# Side-chain replacements in a minibinder against SpoVG

The target was a SpoVG family septation protein from the Nitrospinae/Tectomicrobia group, possibly a single domain of it. The site spanned several strands and adjoining loops, with both aromatic and charged side chains.

Target sequence: MSSLQITDVKVYPFDTTGAGGKIKAFAEVVFNDALLIKGLKVVQGTGGGLFVSFPTQRSREGHFHELVVPLDNSIREMIRKKVIEEYKKLE

Starting binder, a helical design of 83 residues: GVVVDFDAVDKKYLEHVQDDDAVAAIAVFLLRKQGIDLRSLSEKDKNDILDRFIDKLGNPEFRLYRSDIRRAFDENMEYALRQ

The two are predicted to dock like this:
């Protein structure tokens, strides 16, 4: 079983001149040249830090459910680091 | 009424529109990019802009949750104005 490796990241930024909302960019990640995950977001928190939000879907009752759930914190951190690194190159 | 060109949205951005926050963020982004003063928008303007954008997106789920999307739109505008 091969380990998951990020082999590509694309970031689609919003205007960075300070006028945007809390969502700073959309992003997508490719694992092992084989699996594309779309719908990631770069989000700025109230303290100014950057977070990565994972794709969600609204239920009929209005609750949000994650569609992509890293079961290993190391995978979650790898995704966050790579996406934010790519976002910062576009600043 | 306020005129917004929703055809100016890069289609790669539209591929990522999956929830209320994404709809709201793109709407505010387009308003700012097109030079529209967010402080000048009436409640009617906001509703008209959002309805037109939701119609452009063509996803019936967004029409069902219009009020939630309007709340996200207001939140994104407030965040943008605090700059």
């Amino acid at each position: 079983m091969s380990s998951l490796q990020i082999t590509d990241v694309k970031v689609y930024p919003f205007d960075t001149t300070g006028a945007g909302g809390k969502i700073k960019a959309f992003a997508e990640v490719v694992f092992n040249d084989a699996l594309l995950i779309k719908g990631l977001k770069v989000v700025q928190g109230t303290g100014g830090g950057l977070f990565v939000s994972f794709p969600t879907q609204r239920s009929r009752e209005g609750h949000f459910h994650e569609l992509v759930v890293p079961l290993d914190n190391s995978i979650r951190e790898m995704i966050r680091k790579k996406v934010i690194e790519e976002y910062k190159k576009l600043e | 009424g306020v005129v917004v060109d929703f055809d100016a949205v890069d289609k790669k951005y539209l591929e990522h529109v999956q929830d209320d926050d994404a709809v709201a963020a793109i709407a505010v982004f387009l308003l700012r990019k097109q030079g529209i003063d967010l402080r000048s928008l009436s409640e009617k303007d906001k509703n008209d802009i959002l309805d037109r954008f939701i119609d452009k997106l063509g996803n019936p789920e967004f029409r069902l949750y219009r009020s939630d999307i309007r709340r996200a739109f207001d939140e994104n505008m407030e965040y943008a104005l605090r700059q």

All structures and outcomes came from computation, with no laboratory measurement behind them. Each mutant was built on and compared with the incumbent, the best design up to that point.

## 1. D19A

D19A was disfavored by the calculation. The aspartate, in the binder loop between helices 1 and 2, had formed a salt bridge with target K41 and a hydrogen bond with target T56. Alanine can make neither through its side chain, and the mutant had no reliable predicted placement, suggesting that these polar contacts anchored the binder. The starting design remained the incumbent.

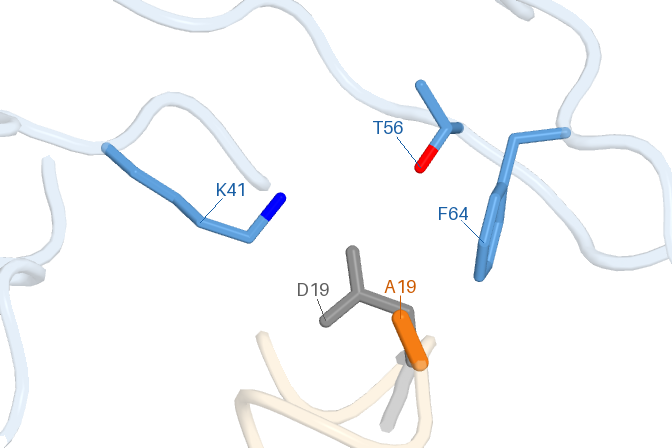
D19A with target K41, T56 and F64, showing the old side chain in gray, the new one in orange and target residues in blue. Here and below, any dashes link polar atoms that lie close in one sampled model; only those that persist from model to model count as bonds in the text.

## 2. Y65W

The calculation was indifferent to Y65W. On binder helix 4, the tyrosine had rested against target R58, and the larger tryptophan also reached target R60 and G62. The wider contact brought no advantage, so tyrosine stayed.

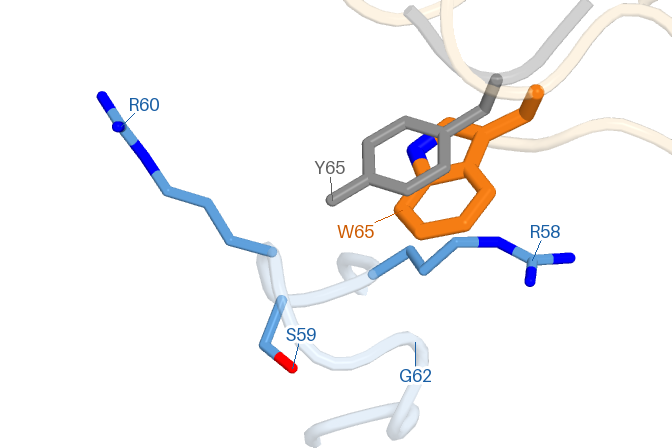
Y65W with target R58, S59, R60 and G62.

## 3. Y65F

Y65F was expected to leave affinity about the same. Phenylalanine kept the contact with target R58 and added target G62. With all three aromatic residues performing alike, neither the hydroxyl nor the exact ring size seemed important. The incumbent was unchanged.

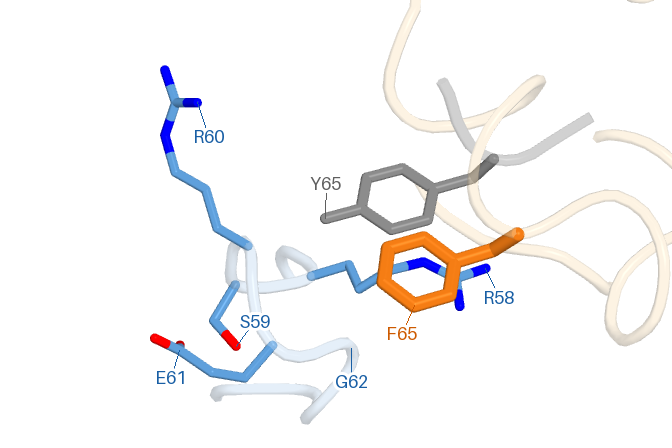
Y65F with target R58, S59, R60, E61 and G62.

## 4. Q18T and A25W

Together, Q18T and A25W were neither favored nor disfavored. Binder loop residue Q18 had grazed target G39, P55 and T56, whereas threonine grazed only T56. On helix 2, tryptophan retained the alanine's packing against target F14 and I23 and extended to G21. There was evidently room for a large ring, but the pair was not kept.

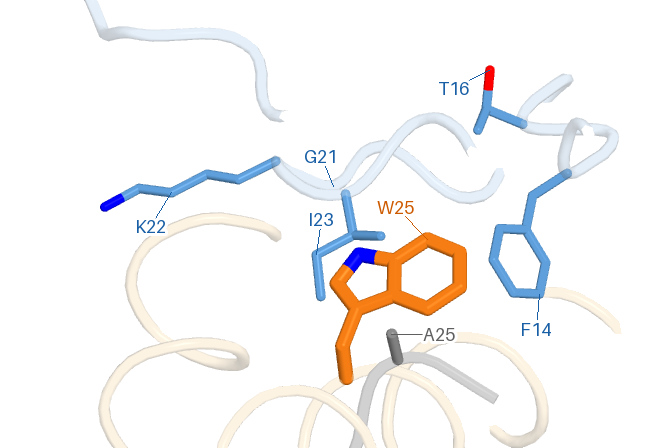
A25W with target F14, T16, G21, K22 and I23.

## 5. K56R

K56R made no appreciable difference to the prediction. Neither lysine nor arginine at this position on binder helix 3 had a lasting contact with the target, and the swap conserved the charge. Lysine stayed.

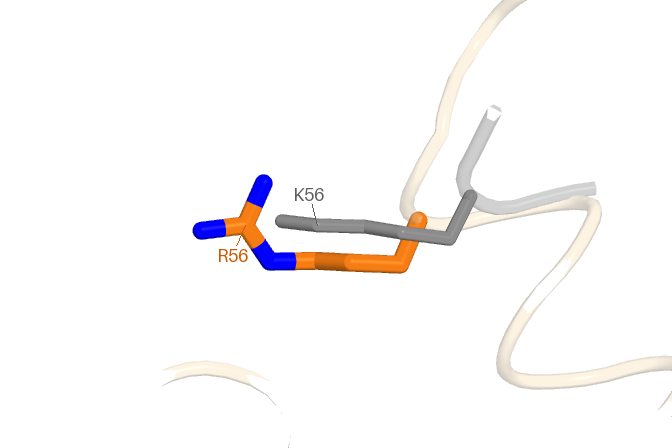
K56R, with no target residue close enough to be drawn.

## 6. Q83R

Predicted affinity was essentially unchanged by Q83R. The binder's terminal glutamine had lain against target G18. Arginine instead formed a hydrogen bond with target Q44, while bringing its positive charge near target K24. Attraction and repulsion may have offset each other, and the replacement was dropped.

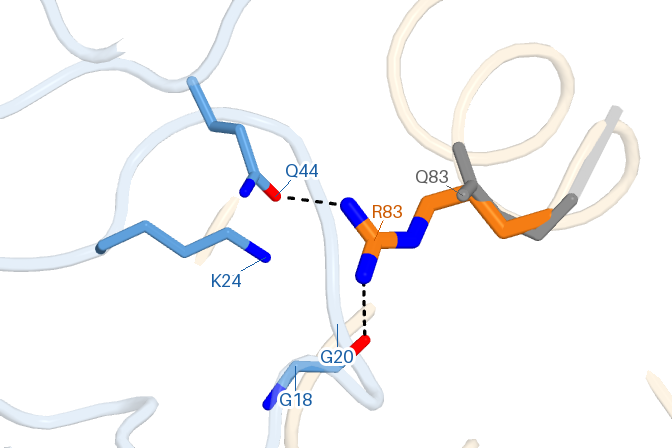
Q83R with target G18, G20, K24 and Q44, with the old binder laid onto the new pose.

## 7. N76M

N76M was neutral in the calculation. The asparagine on binder helix 4 had only brushed target G21 and K22, while methionine packed against target I23. Although a flexible nonpolar chain suits an isoleucine neighbor, this contact was not enough to displace the incumbent.

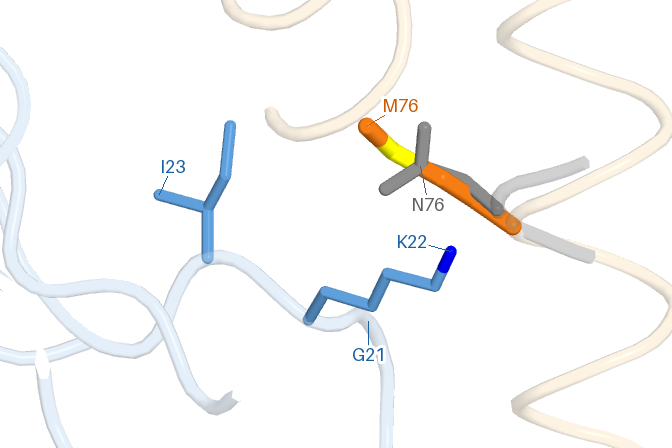
N76M with target G21, K22 and I23.

## 8. D19W and R32V

The combination of D19W and R32V was expected to reduce affinity. Tryptophan removed the binder carboxylate that had engaged target K41 and T56, and valine shortened a helix 2 side chain that had leaned on target A19. No dependable pose emerged, and both were discarded. Given the D19A result, losing the aspartate could have been sufficient, leaving the effect of R32V unknown.

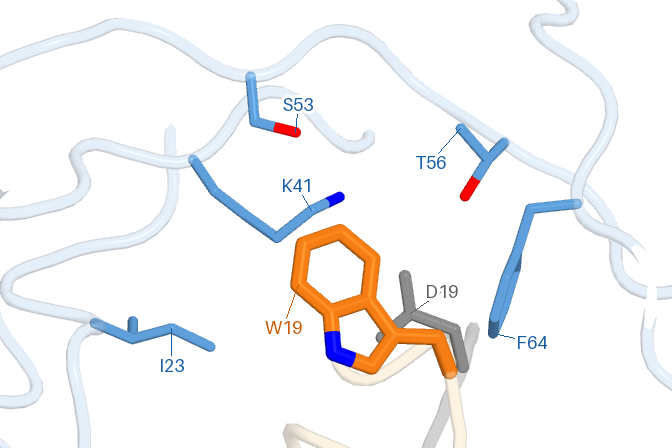
D19W with target I23, K41, S53, T56 and F64.

## 9. K12L and D68F

The calculation disfavored the mutant carrying K12L and D68F. Binder K12, on helix 1, had packed against target Y12, while binder D68, on helix 4, had packed against target R58 and formed a salt bridge with it. The mutant could not be placed with confidence and was set aside. Losing the charge pair was a plausible cause, but neither replacement was tested alone.

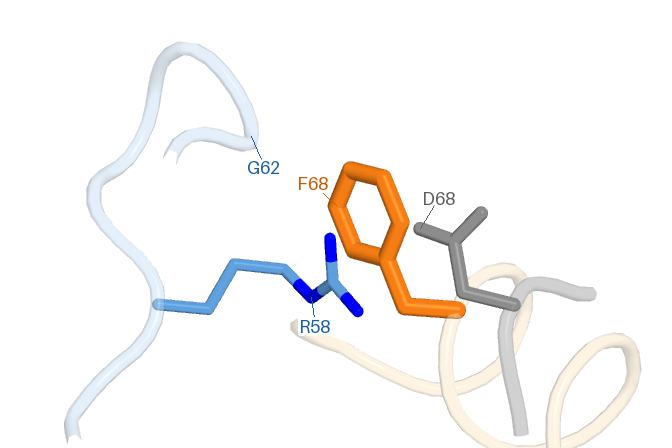
D68F with target R58 and G62.

## 10. Q18V and I26W

Pairing Q18V with I26W was expected to reduce affinity. Binder Q18 had made only glancing contacts, but binder I26, on helix 2, had sat against target F14 and F26. The model found no convincing pose, and the incumbent stood. Tryptophan may have been too bulky for that spot, particularly since position 18 had accepted threonine, which resembles valine in shape, though the two effects were not separated.

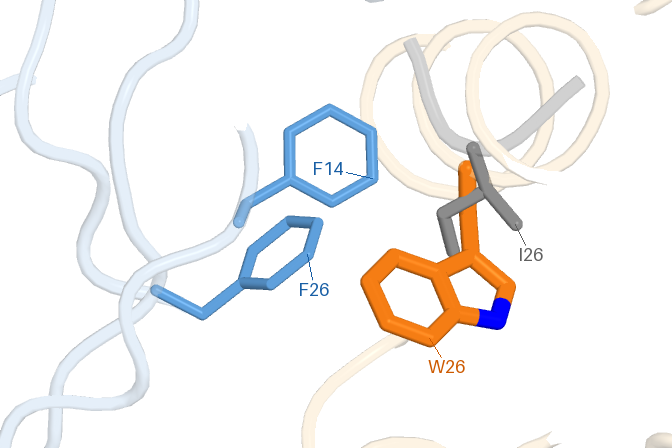
I26W with target F14 and F26.

## 11. H16K and A80G

H16K together with A80G was disfavored. The histidine on binder helix 1 had packed against target Y12, F26 and K38 and formed a hydrogen bond with target E28. Binder A80, on helix 4, had scarcely reached target A19. The mutant's placement was uncertain, and it was not retained. Lysine changed a well-connected residue and glycine tends to loosen helices, so either could have contributed.

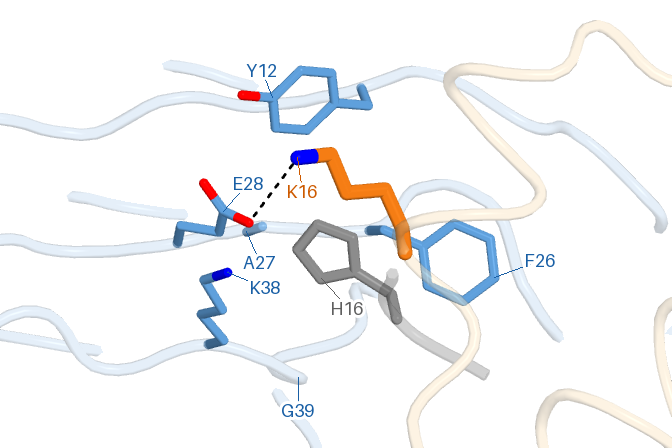
H16K with target Y12, F26, A27, E28, K38 and G39.

## 12. E15D

E15D was expected to have little effect on affinity. Glutamate and the shorter aspartate both formed a salt bridge from binder helix 1 to target K38, so side-chain length appeared unimportant here. Glutamate stayed.

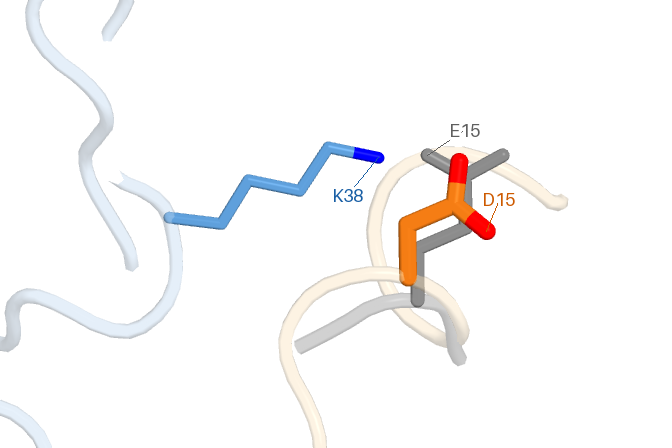
E15D with target K38.

## 13. Y13T and H16K

The calculation favored Y13T combined with H16K, and this mutant became the incumbent. Binder Y13, on helix 1, had covered target Y12, P13, F14 and F26 and formed a hydrogen bond to the P13 backbone. Threonine touched only F14. Lysine at binder position 16 still packed against target Y12 and F26, but lacked the histidine's K38 contact and its hydrogen bond to E28.

The pose also shifted. Binder V9 met target F14, and binder Q18 settled against target K38 and G39. Meanwhile, binder K12 left target Y12, and the salt bridges from binder E15 to target K38 and binder D20 to target R58 were lost. Removing the bulky tyrosine may have let the binder seat differently, but neither replacement could be credited alone. H16K had now appeared in both a disfavored and a favored pair, showing how much the accompanying change mattered.

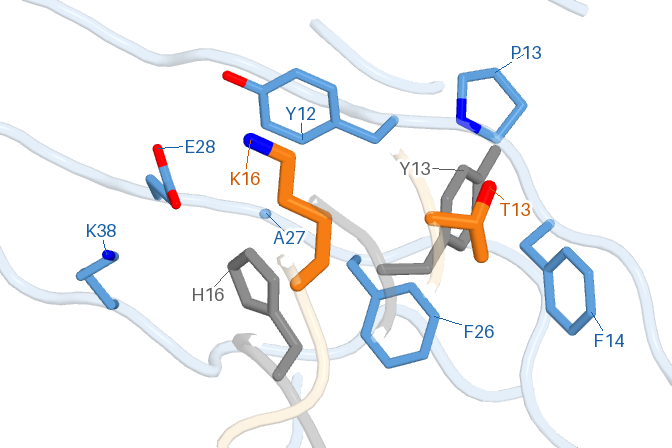
H16K and Y13T with target Y12, P13, F14, F26, A27, E28 and K38.

## 14. A72R

A72R was disfavored by the calculation. The alanine on binder helix 4 had made no persistent target contact. Arginine lightly touched target T56 and F64, and binder Y65 gained a hydrogen bond to target Q57. These contacts did not explain the decline. Alanine was retained.

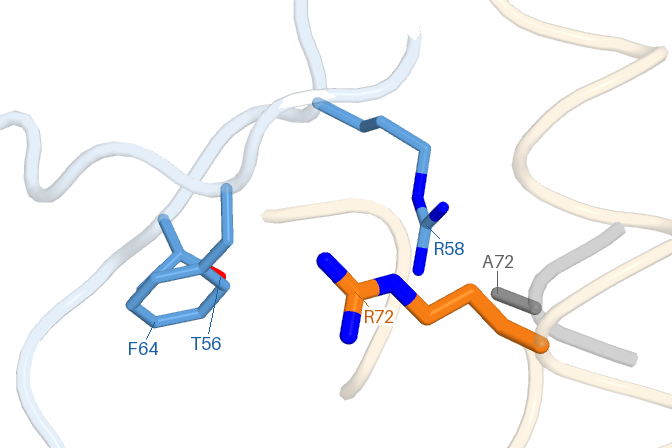
A72R with target T56, R58 and F64.

## 15. T13I

T13I was expected to enhance affinity greatly, and it was carried forward. Threonine at binder position 13 had touched only target F14, whereas isoleucine packed against both F14 and F26. Both residues branch at the beta carbon, but isoleucine is longer and entirely nonpolar. It probably filled the space beside the two rings better, without restoring the bulk of the original tyrosine.

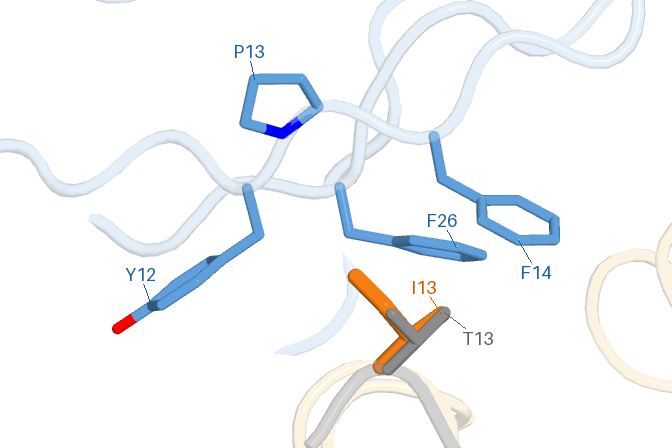
T13I with target Y12, P13, F14 and F26.

## 16. F29S and Y65R

The calculation strongly disfavored F29S with Y65R, so the incumbent was kept. Binder F29, on helix 2, had spread over target F14, T16 and A19, while serine reached only F14. Binder Y65 had by now come to rest on target Q57, and arginine merely skimmed target R58, S59 and R60.

Binder D19 also lost its contact with target P55 and its hydrogen bond to the target T56 backbone, and binder V9 left target F14. New contacts from binder I13, K16 and D20 to target Y12, E28 and R58, respectively, did not compensate. Reduced nonpolar packing and a positive charge near target arginines were both plausible causes, but could not be told apart.

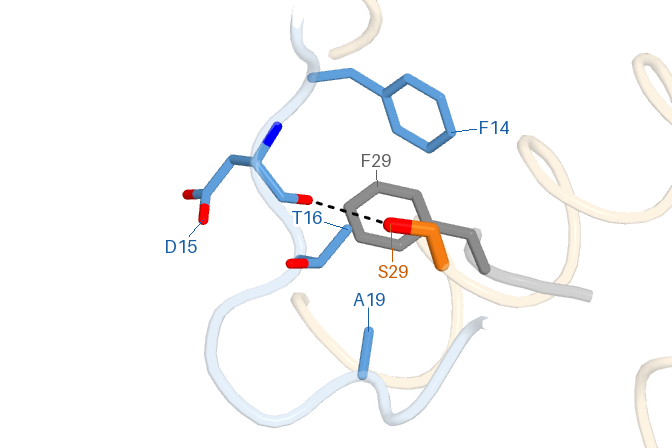
F29S with target F14, D15, T16 and A19.

## 17. K16Q

K16Q was expected to enhance affinity, and the mutant became the incumbent. In the preceding design, binder K16 had packed against target Y12 and F26 and formed a salt bridge with target E28. Glutamine preserved the packing and made hydrogen bonds to both E28 and the target G39 backbone. Its neutral amide can donate and accept hydrogen bonds, which perhaps suited this spot near target K38 better than a positive charge.

Binder K12 and I13 also gained packing against target Y12, and binder Q18 against target P55, while binder V9 lost contact with target F14.

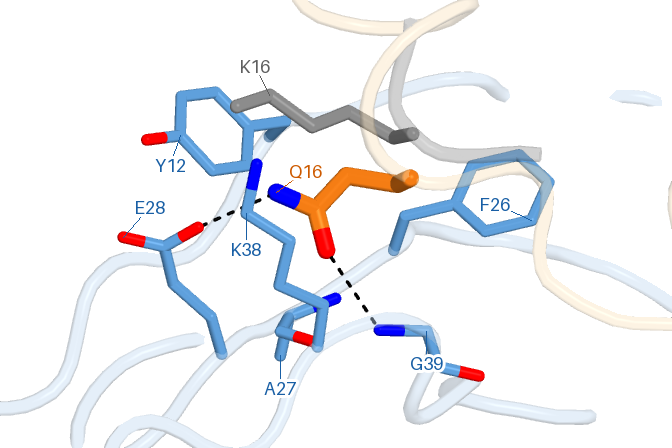
K16Q with target Y12, F26, A27, E28, K38 and G39.

## The resulting design

The best design differed from the start only by Y13I and H16Q. It was strongly favored over the starting binder, and its interface was predicted with confidence.

Final sequence: GVVVDFDAVDKKILEQVQDDDAVAAIAVFLLRKQGIDLRSLSEKDKNDILDRFIDKLGNPEFRLYRSDIRRAFDENMEYALRQ

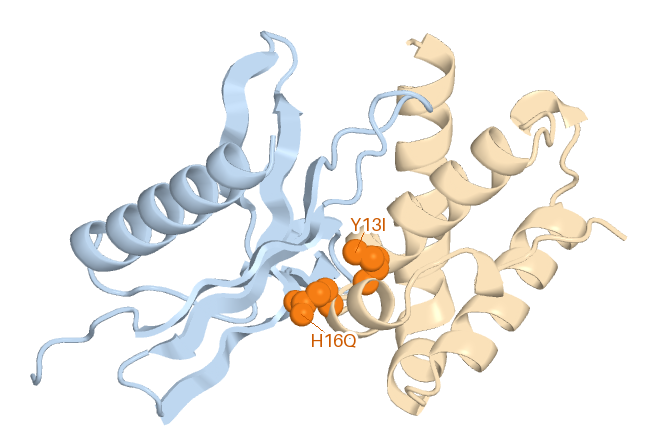
The whole final complex, with the target in pale blue, the binder in pale orange and the side chains that differ from the start as orange spheres.

## What the predictions favor at this site

The predictions favored nonpolar coverage of target Y12, F14 and F26. Isoleucine at binder position 13 touched all three in the final model and was clearly preferred to threonine. Binder A22, I26 and F29 completed this patch, although their individual contributions were not isolated.

Beside the patch, the calculation favored specific polar partners: glutamine over lysine at binder position 16, bonding to target E28 and the G39 backbone, and aspartate at binder position 19, engaging target K41 and T56. Binder helix 4 added contacts from Y65 to target Q57, E75 to target R58, and Y79 to target G20 and K22. In the starting pose, any of the three aromatic residues tried served at position 65.

The changes to avoid, according to the predictions, were removing binder D19 and putting arginine at binder position 72. Evidence against enlarging binder I26, shrinking F29, or replacing D68 or Y65 with phenylalanine or arginine, respectively, came only from paired replacements. Extra contacts around the rim generally brought no predicted benefit, and the favored changes all lay on binder helix 1, facing the target's aromatic patch.